Biochemist: The target is a thioredoxin domain-containing protein from Microbacteriaceae, possibly just one domain of it: MTVGRFLGTRPERGVPMSDPALVPGAALADAKVTTSDGRIVALSELLGGNPAVIHFMRTATCSACMAHGKVLGKLAEQGRLGTARVVFLTAGGAADAAQVEKVLTPPVAVAAVGADHSAFGLKRSGQFQQSATIVVDSDMVVRQATLAAMPHKSFDRVATIAAIDGMAAA

The starting binder is a nanobody: QVQLQESGGGLVQPGGSLRLSCAASGSIASLLYIGWYRQPPGKQREWVATILEEDITAYADSVKGRFAISRDNAKNTVYLQMNDLKPEDTAVYYCNADSERGESWGQGTQVTVSS

Here is the predicted structure of the unmutated complex.
């Protein structure tokens, strides 16, 4: 068990205790995030009890992440994501979130996570930040995850929609 | 380390066209996605367009329908075709690539749209 990443956090009932990672069945950490106006809130408050598609941006200037955000925003507008919210999380602070919001507008929400994504179990090696897109249910349990070292590989549209559809059918 | 070199900027009249090129070199040139950003006079750098592998493209709302991004994988070069140019498109245009070693930026090419 890794100290400081999932301190006091346990998987939901019926899921074996394991290393904290973004895998189906794991509980997503309810870490604090910063909105573009400087408010610090728990991620769960941003999600408002809804399912979500969450993208962990490599950087606030990641052009592949911008492309993913345009695709996800369009899917949300088309009703393809059900009640799920779309949230983009960037490293940095309020100014970084504001920079991303110039590109990714509602229904995509943006917030900042501080130095890196380690609170959520994503790796960083030197200057290289792992990127991901995940689907969580209304209890913040991971239902699908696409993790990648290279950000252009960190979103799988088919898998994301399948996970959304699977939650609606259950 | 990736080296990026933009070219194709210049002075053009409103309604005109330009094609920008971004040539990538180094070990990551075949990997990737390349994005275009621009910095208008006195403003912050803003995203313009991205091309991913398999030619999946995305554009900023302000340029959609007027700009087209494409790539030639054999030459490790990405193009930005800019049509129906407007004075507000005046900016230094930068290409950007992301790799295992971090982001790389070109030096920029000036586009000026003026009558």
């Amino acid at each position: 068990m890794t100290v400081g990443r999932f301190l006091g956090t346990r998987p939901e009932r019926g899921v074996p205790m394991s290393d904290p990672a973004l895998v189906p069945g794991a509980a997503l950490a309810d870490a604090k995030v910063t909105t573009s106006d400087g408010r610090i809130v728990a991620l769960s408050e941003l999600l408002g009890g809804n399912p979500a598609v969450i993208h962990f941006m490599r950087t606030a200037t990641c052009s592949a992440c911008m492309a993913h955000g345009k695709v996800l925003g369009k899917l949300a507008e088309q009703g393809r994501l059900g009640t799920a919210r779309v949230v983009f999380l960037t490293a940095g602070g309020a100014a970084d979130a504001a920079q991303v919001e110039k590109v990714l507008t509602p229904p995509v929400a943006v917030a900042a996570v501080g130095a890196d994504h380690s609170a959520f179990g994503l790796k960083r090696s030197g200057q290289f930040q792992q990127s991901a897109t995940i689907v969580v249910d209304s209890d913040m349990v991971v239902r699908q995850a696409t993790l990648a070292a290279m950000p252009h590989k960190s979103f799988d549209r088919v898998a994301t929609i399948a996970a959304i559809d699977g939650m609606a059918a259950a | 380390q990736v080296q990026l070199q933009e070219s194709g900027g210049g002075l053009v009249q409103p309604g005109g066209s330009l094609r920008l090129s971004c040539a990538a070199s180094g070990s990551i040139a075949s990997l990737l996605y390349i994005g275009w950003y621009r910095q208008p006079p006195g403003k912050q750098r803003e995203w313009v367009a991205t091309i991913l592998e398999e030619d999946i493209t995305a554009y900023a709302d302000s340029v959609k329908g007027r700009f087209a991004i494409s790539r030639d994988n054999a030459k490790n070069t990405v193009y930005l075709q800019m049509n129906d140019l407007k004075p507000e498109d005046t900016a230094v245009y930068y290409c950007n690539a992301d790799s295992e070693r971090g982001e790389s930026w070109g030096q920029g090419t000036q586009v000026t749209v003026s009558s």

Where does it sit?

Structural biologist: All structures and binding effects here are computed rather than measured, and numbering is sequential along each chain, without an antibody scheme. The site centres on the target's helix from S63 to K70, with loops carrying R58, F128 and M150 to K153. Binder Y33, Y37, W47 and T50 gather around target S63, while binder E53, D61 and D98 form salt bridges with target K153, K70 and R58, respectively.

Biochemist: The first candidate has S99T and E100D in CDR3. S99's backbone hydrogen-bonds to target R58, and E100 grazes target R58, F128 and M150. Do these replacements disrupt association?

Structural biologist: No, predicted association improves, and both enter the running best. T99 only brushes those target residues, and the shorter D100 just reaches F128. These contacts don't explain the gain.

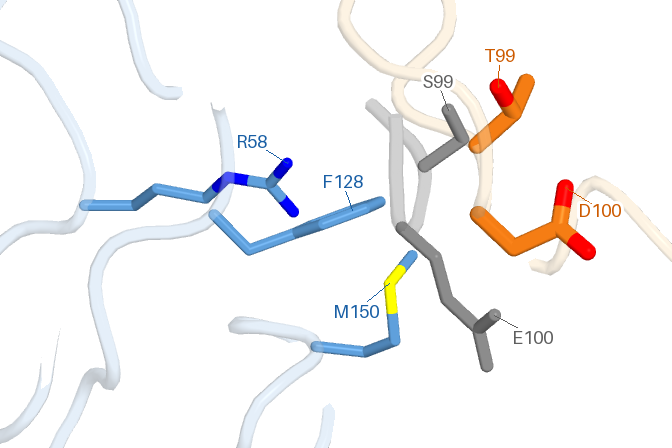
S99T and E100D, with old side chains gray, new ones orange, and target R58, F128 and M150 blue. These views use one predicted model apiece and draw its polar contacts as dashes; the description keeps to bonds found in a majority of the models.

Biochemist: E53 in CDR2 rests against target H152 and pairs with K153, while N96 in CDR3 grazes target S63. Are E53N and N96S tolerated without loss of affinity?

Structural biologist: No, predicted affinity falls sharply, and no reliable arrangement emerges. Neutral asparagine cannot form the salt bridge, which may matter, but either replacement could be responsible.

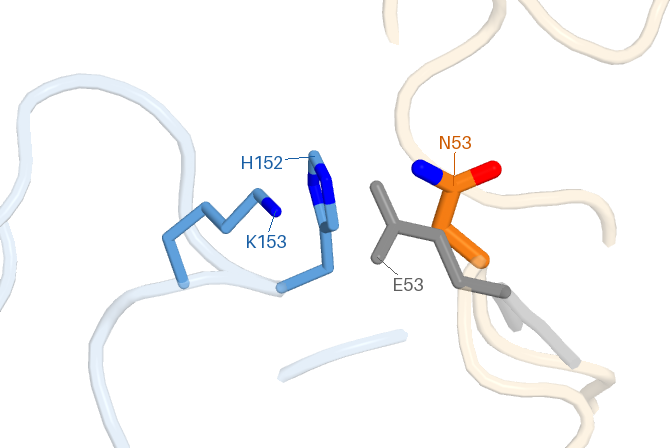
E53N beside target H152 and K153.

Biochemist: E53D shortens that same acid, and R101E reverses a CDR3 charge at the edge of target Q127 and F128. Does the pair make the binder stickier?

Structural biologist: No, it is predicted to be far less sticky, and its placement is uncertain. Shorter reach or the added negative charge could contribute.

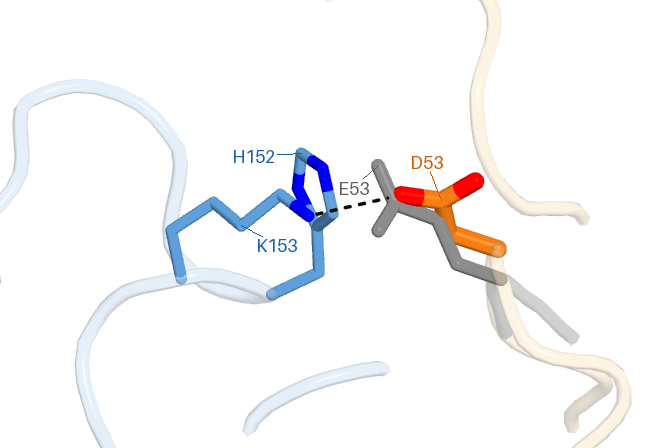
E53D beside target H152 and K153.

Biochemist: T50 in CDR2 lies against target S63 and hydrogen-bonds to its backbone, and G102 in CDR3 skims target R58 and Q127. Do T50S and G102Q disrupt association?

Structural biologist: Yes, severely in the prediction, leaving no dependable structure. Serine keeps the hydroxyl but lacks threonine's methyl, while glutamine adds bulk where there was none. Either might spoil the fit.

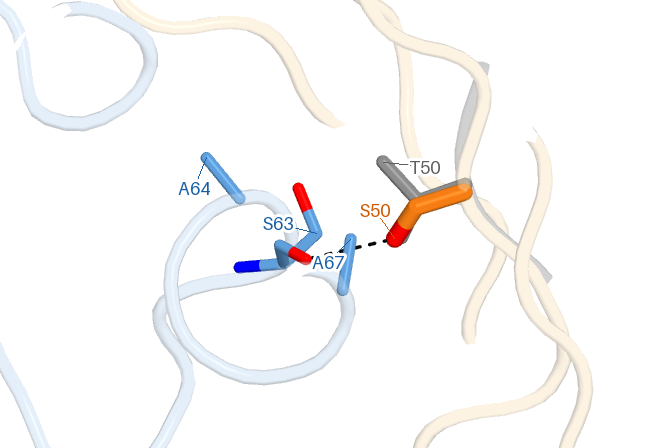
T50S with target S63, A64 and A67.

Biochemist: L52 in CDR2 sits on target A64, and binder D100 brushes target F128. Are L52D and D100G tolerated?

Structural biologist: No, computed affinity drops steeply, and the binder cannot be placed with confidence. A charge against alanine's nonpolar methyl is plausibly costly, though glycine might also loosen CDR3.

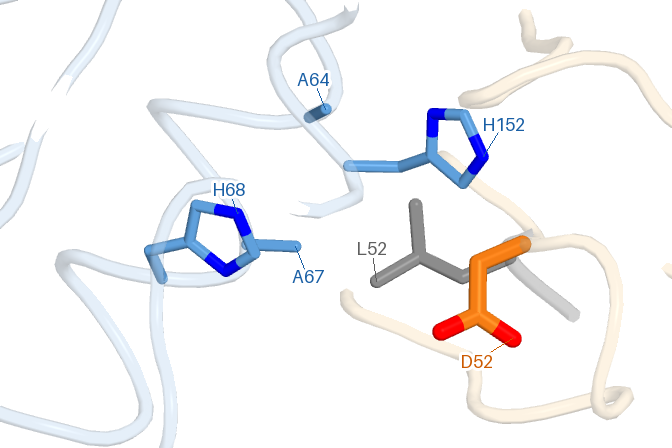
L52D, laid onto the earlier design's pose, with target A64, A67, H68 and H152.

Biochemist: L32 in CDR1 leans on target H152, and D98 in CDR3 has its salt bridge to target R58. Do L32R and D98Y make it stickier?

Structural biologist: No, it is predicted to be about equally sticky, so the running best stands. R32 still meets H152, and Y98 spreads across target R58, F128, M150 and P151. Hydrogen bonds from binder Q44 to target Q99 and binder E103 to target T61 disappear. The new packing may offset those losses and the missing salt bridge.

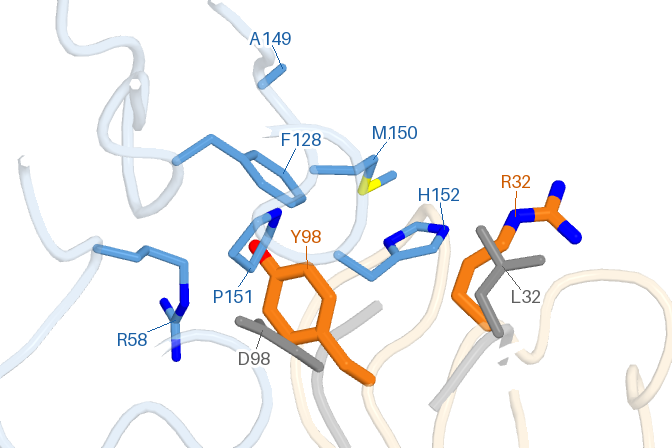
D98Y and L32R with target R58, F128, M150, P151 and H152.

Biochemist: Y59 in CDR2 lightly touches target K70, as binder N96 does target S63. Do Y59K and N96G disrupt association?

Structural biologist: Yes, modelled association is much weaker, with no trustworthy geometry. Lysine might repel K70, or N96 might support the loop's shape, but such faint contacts settle little.

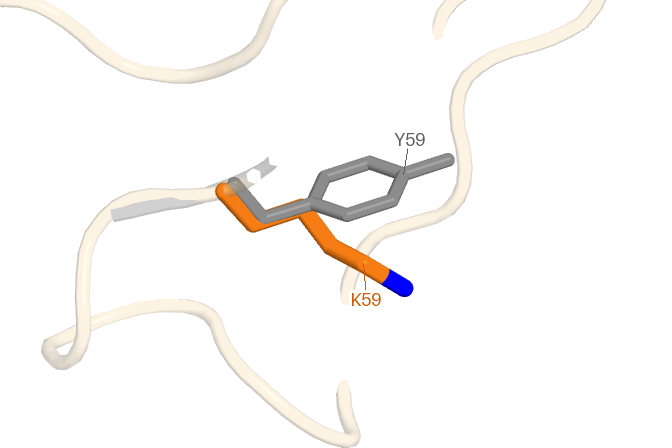
Y59K, with no target residue close enough to be drawn.

Biochemist: Is G102V tolerated alone, replacing the glycine that skims target R58 and Q127?

Structural biologist: No, predicted affinity is lost. V102 grazes only R58, and binder Y37 loses its packing against target S63. Glycine's small size or backbone freedom may help the binder seat itself.

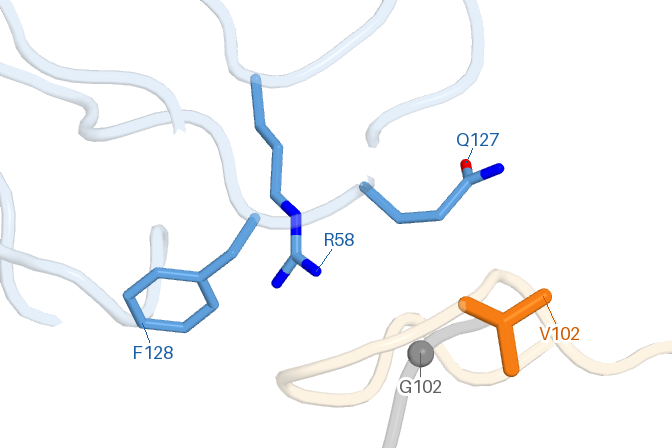
G102V with target R58, Q127 and F128.

Biochemist: Another candidate combines G102K at that position with A58D in CDR2, where alanine nestles against target A67 and K70. Is it stickier?

Structural biologist: No, far less sticky by prediction, and its contacts are unresolved. Aspartate could in principle pair with K70, but may crowd the helix. Losing the glycine is again a suspect.

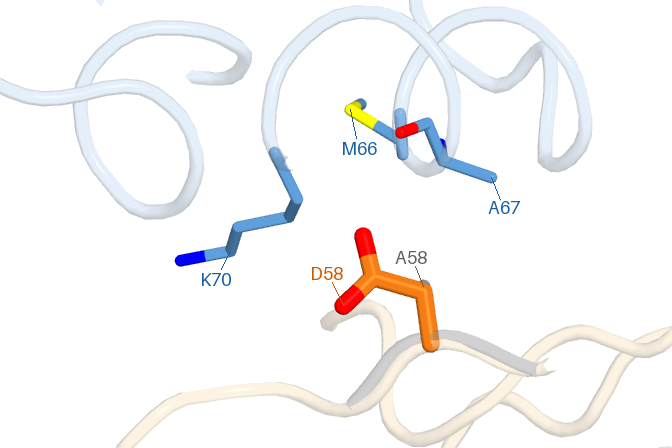
A58D, laid onto the earlier design's pose, with target M66, A67 and K70.

Biochemist: L32V trims the side chain on target H152, and D98G removes the one paired with target R58. Do they disrupt association?

Structural biologist: No, predicted association is about unchanged, and neither is kept. V32 contacts target M150 and H152, while G98 scarcely reaches M150. Binder L31 and I34 gain target F6, binder Y33 trades target H152 for S63, and binder Y37 loses its packing on S63. This rearrangement may compensate for the salt bridge.

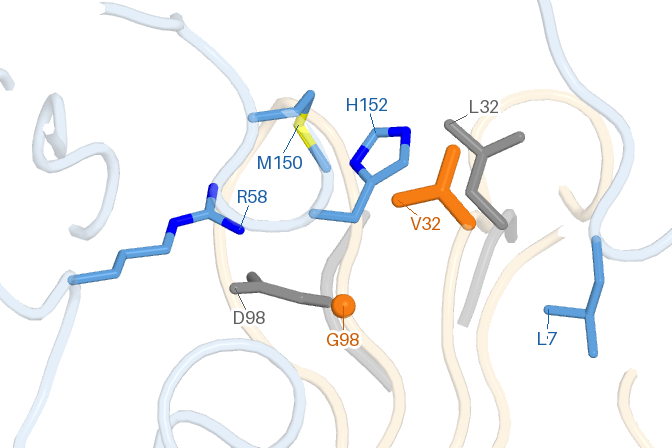
L32V and D98G, with the old binder laid onto the new pose, near target L7, R58, M150 and H152.

Biochemist: Binder A58 rests on target A67 and K70, and its neighbour Y59 grazes K70. Does affinity survive A58P with Y59R?

Structural biologist: No, a large loss is predicted, without a convincing complex. Proline could distort the backbone, and arginine puts a positive charge near K70, but their effects can't be separated.

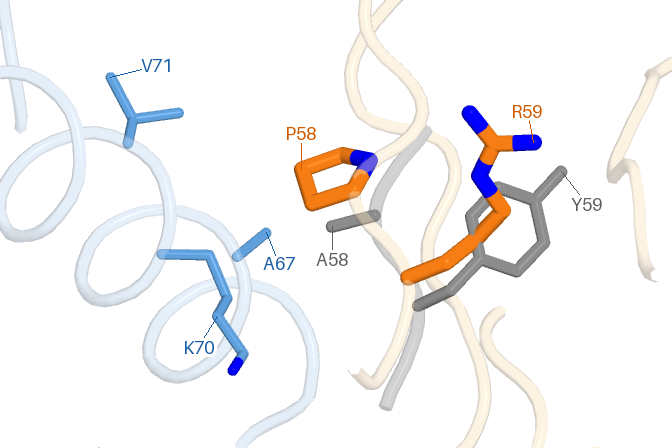
A58P and Y59R with target A67, K70 and V71.

Biochemist: What about L32F, at the leucine on target H152, with R101Y, at the arginine brushing target Q127 and F128? Is that stickier?

Structural biologist: Yes, it is predicted to be stickier, and both join the running best. F32 keeps H152 and adds target R10 and M150, while Y101 stays peripheral. Binder A24 and L31 gain target F6, and binder E53 hydrogen-bonds to target T9. The broad F32 ring may bridge the target's loops, though Y101 could contribute too.

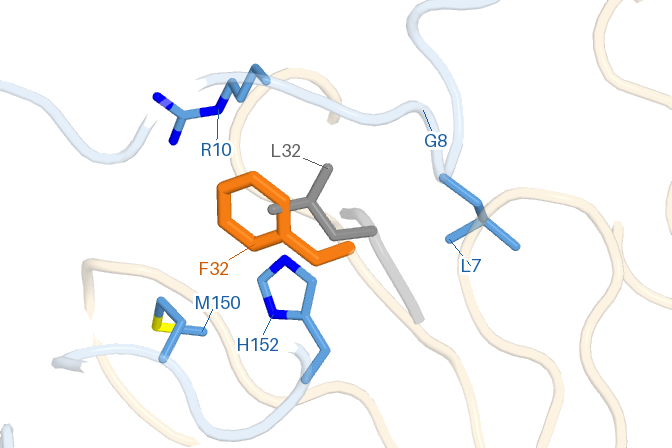
L32F, with the old binder laid onto the new pose, near target L7, G8, R10, M150 and H152.

Biochemist: Next door in CDR1, Y33 fits against target A64, P151 and H152. Does Y33N disrupt association?

Structural biologist: Yes, computed association suffers greatly, and no clear binding mode remains. Asparagine is probably too small and polar to replace a ring spanning helix and loop.

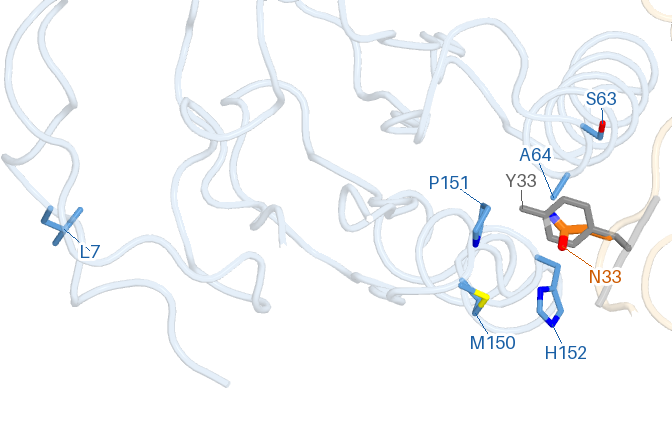
Y33N with target L7, S63, A64, M150, P151 and H152.

Biochemist: Binder D98 still lies against target R58 and pairs with its charge. Is D98L tolerated alone?

Structural biologist: Yes, and predicted affinity even improves, making this the running best. L98 presses against target R58, M150 and P151. Binder E54 gains packing with target T9, and binder A58 with target K70, while hydrogen bonds from binder E53, T99 and E103 to target T9, R58 and T61, respectively, are lost. Nonpolar packing here seems able to replace the salt bridge, consistent with the tyrosine candidate holding level, although that and the glycine candidate also changed position 32.

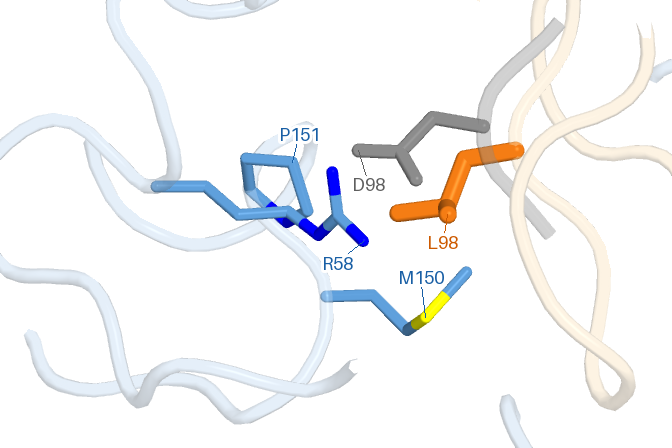
D98L with target R58, M150 and P151.

Biochemist: Binder F32 now contacts target R10, P11, E12, M150 and H152, while binder E53 touches target T9 and pairs with K153. Do F32N and E53D make it stickier?

Structural biologist: No, it is expected to be much less sticky. N32 retains only H152, adding a hydrogen bond there, and D53 keeps the salt bridge but leaves T9. Binder A24, L31 and I34 all lose target F6. Reduced packing on the target's N-terminal loop is the likely cause, though neither replacement is isolated.

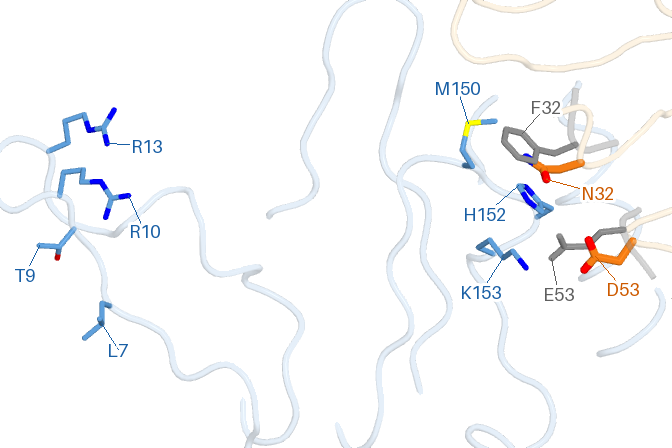
F32N and E53D with target L7, T9, R10, R13, M150, H152 and K153.

Biochemist: Which design comes out best overall?

Structural biologist: The one carrying L32F, D98L, S99T, E100D and R101Y. It is predicted to bind far better than the start, with moderate confidence in its interface: QVQLQESGGGLVQPGGSLRLSCAASGSIASLFYIGWYRQPPGKQREWVATILEEDITAYADSVKGRFAISRDNAKNTVYLQMNDLKPEDTAVYYCNALTDYGESWGQGTQVTVSS

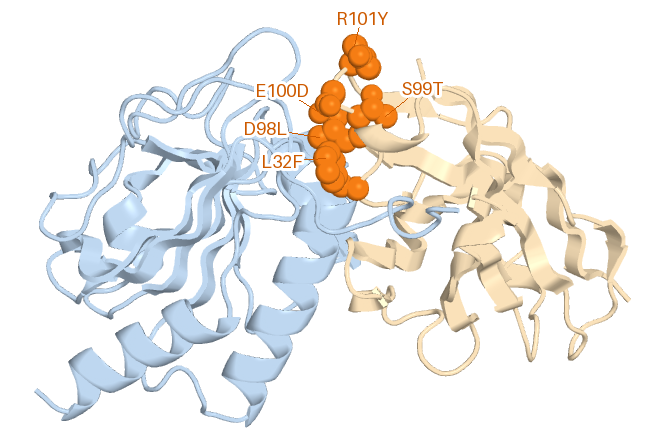
The whole final complex, with the target pale blue, the binder pale orange and side chains that differ from the start as orange spheres.

Biochemist: So what does this target want from a binder?

Structural biologist: The predictions favor tyrosine at binder position 33, between target A64, P151 and H152, leucine at 98 against target R58, M150 and P151, and glycine at 102. Single replacements support each. Paired replacements suggest an aromatic ring at 32, linking target R10 to M150 and H152, with nearby binder residues covering target F6.

Along the target's helix, the favored design keeps aromatic Y37 and W47, hydrogen-bonding T50, nonpolar L52 and small A58. Its acids E53 and D61 meet target K153 and K70. The case for binder Y37, W47 and D61 rests on contacts alone.

The predictions disfavor swapping the binder's rings at 32 or 33 for asparagine, or adding bulk at 102. With less certainty about individual blame, they also disfavor acids at 52 or 58, proline at 58, positive charge at 59, and shortening T50, E53 or N96.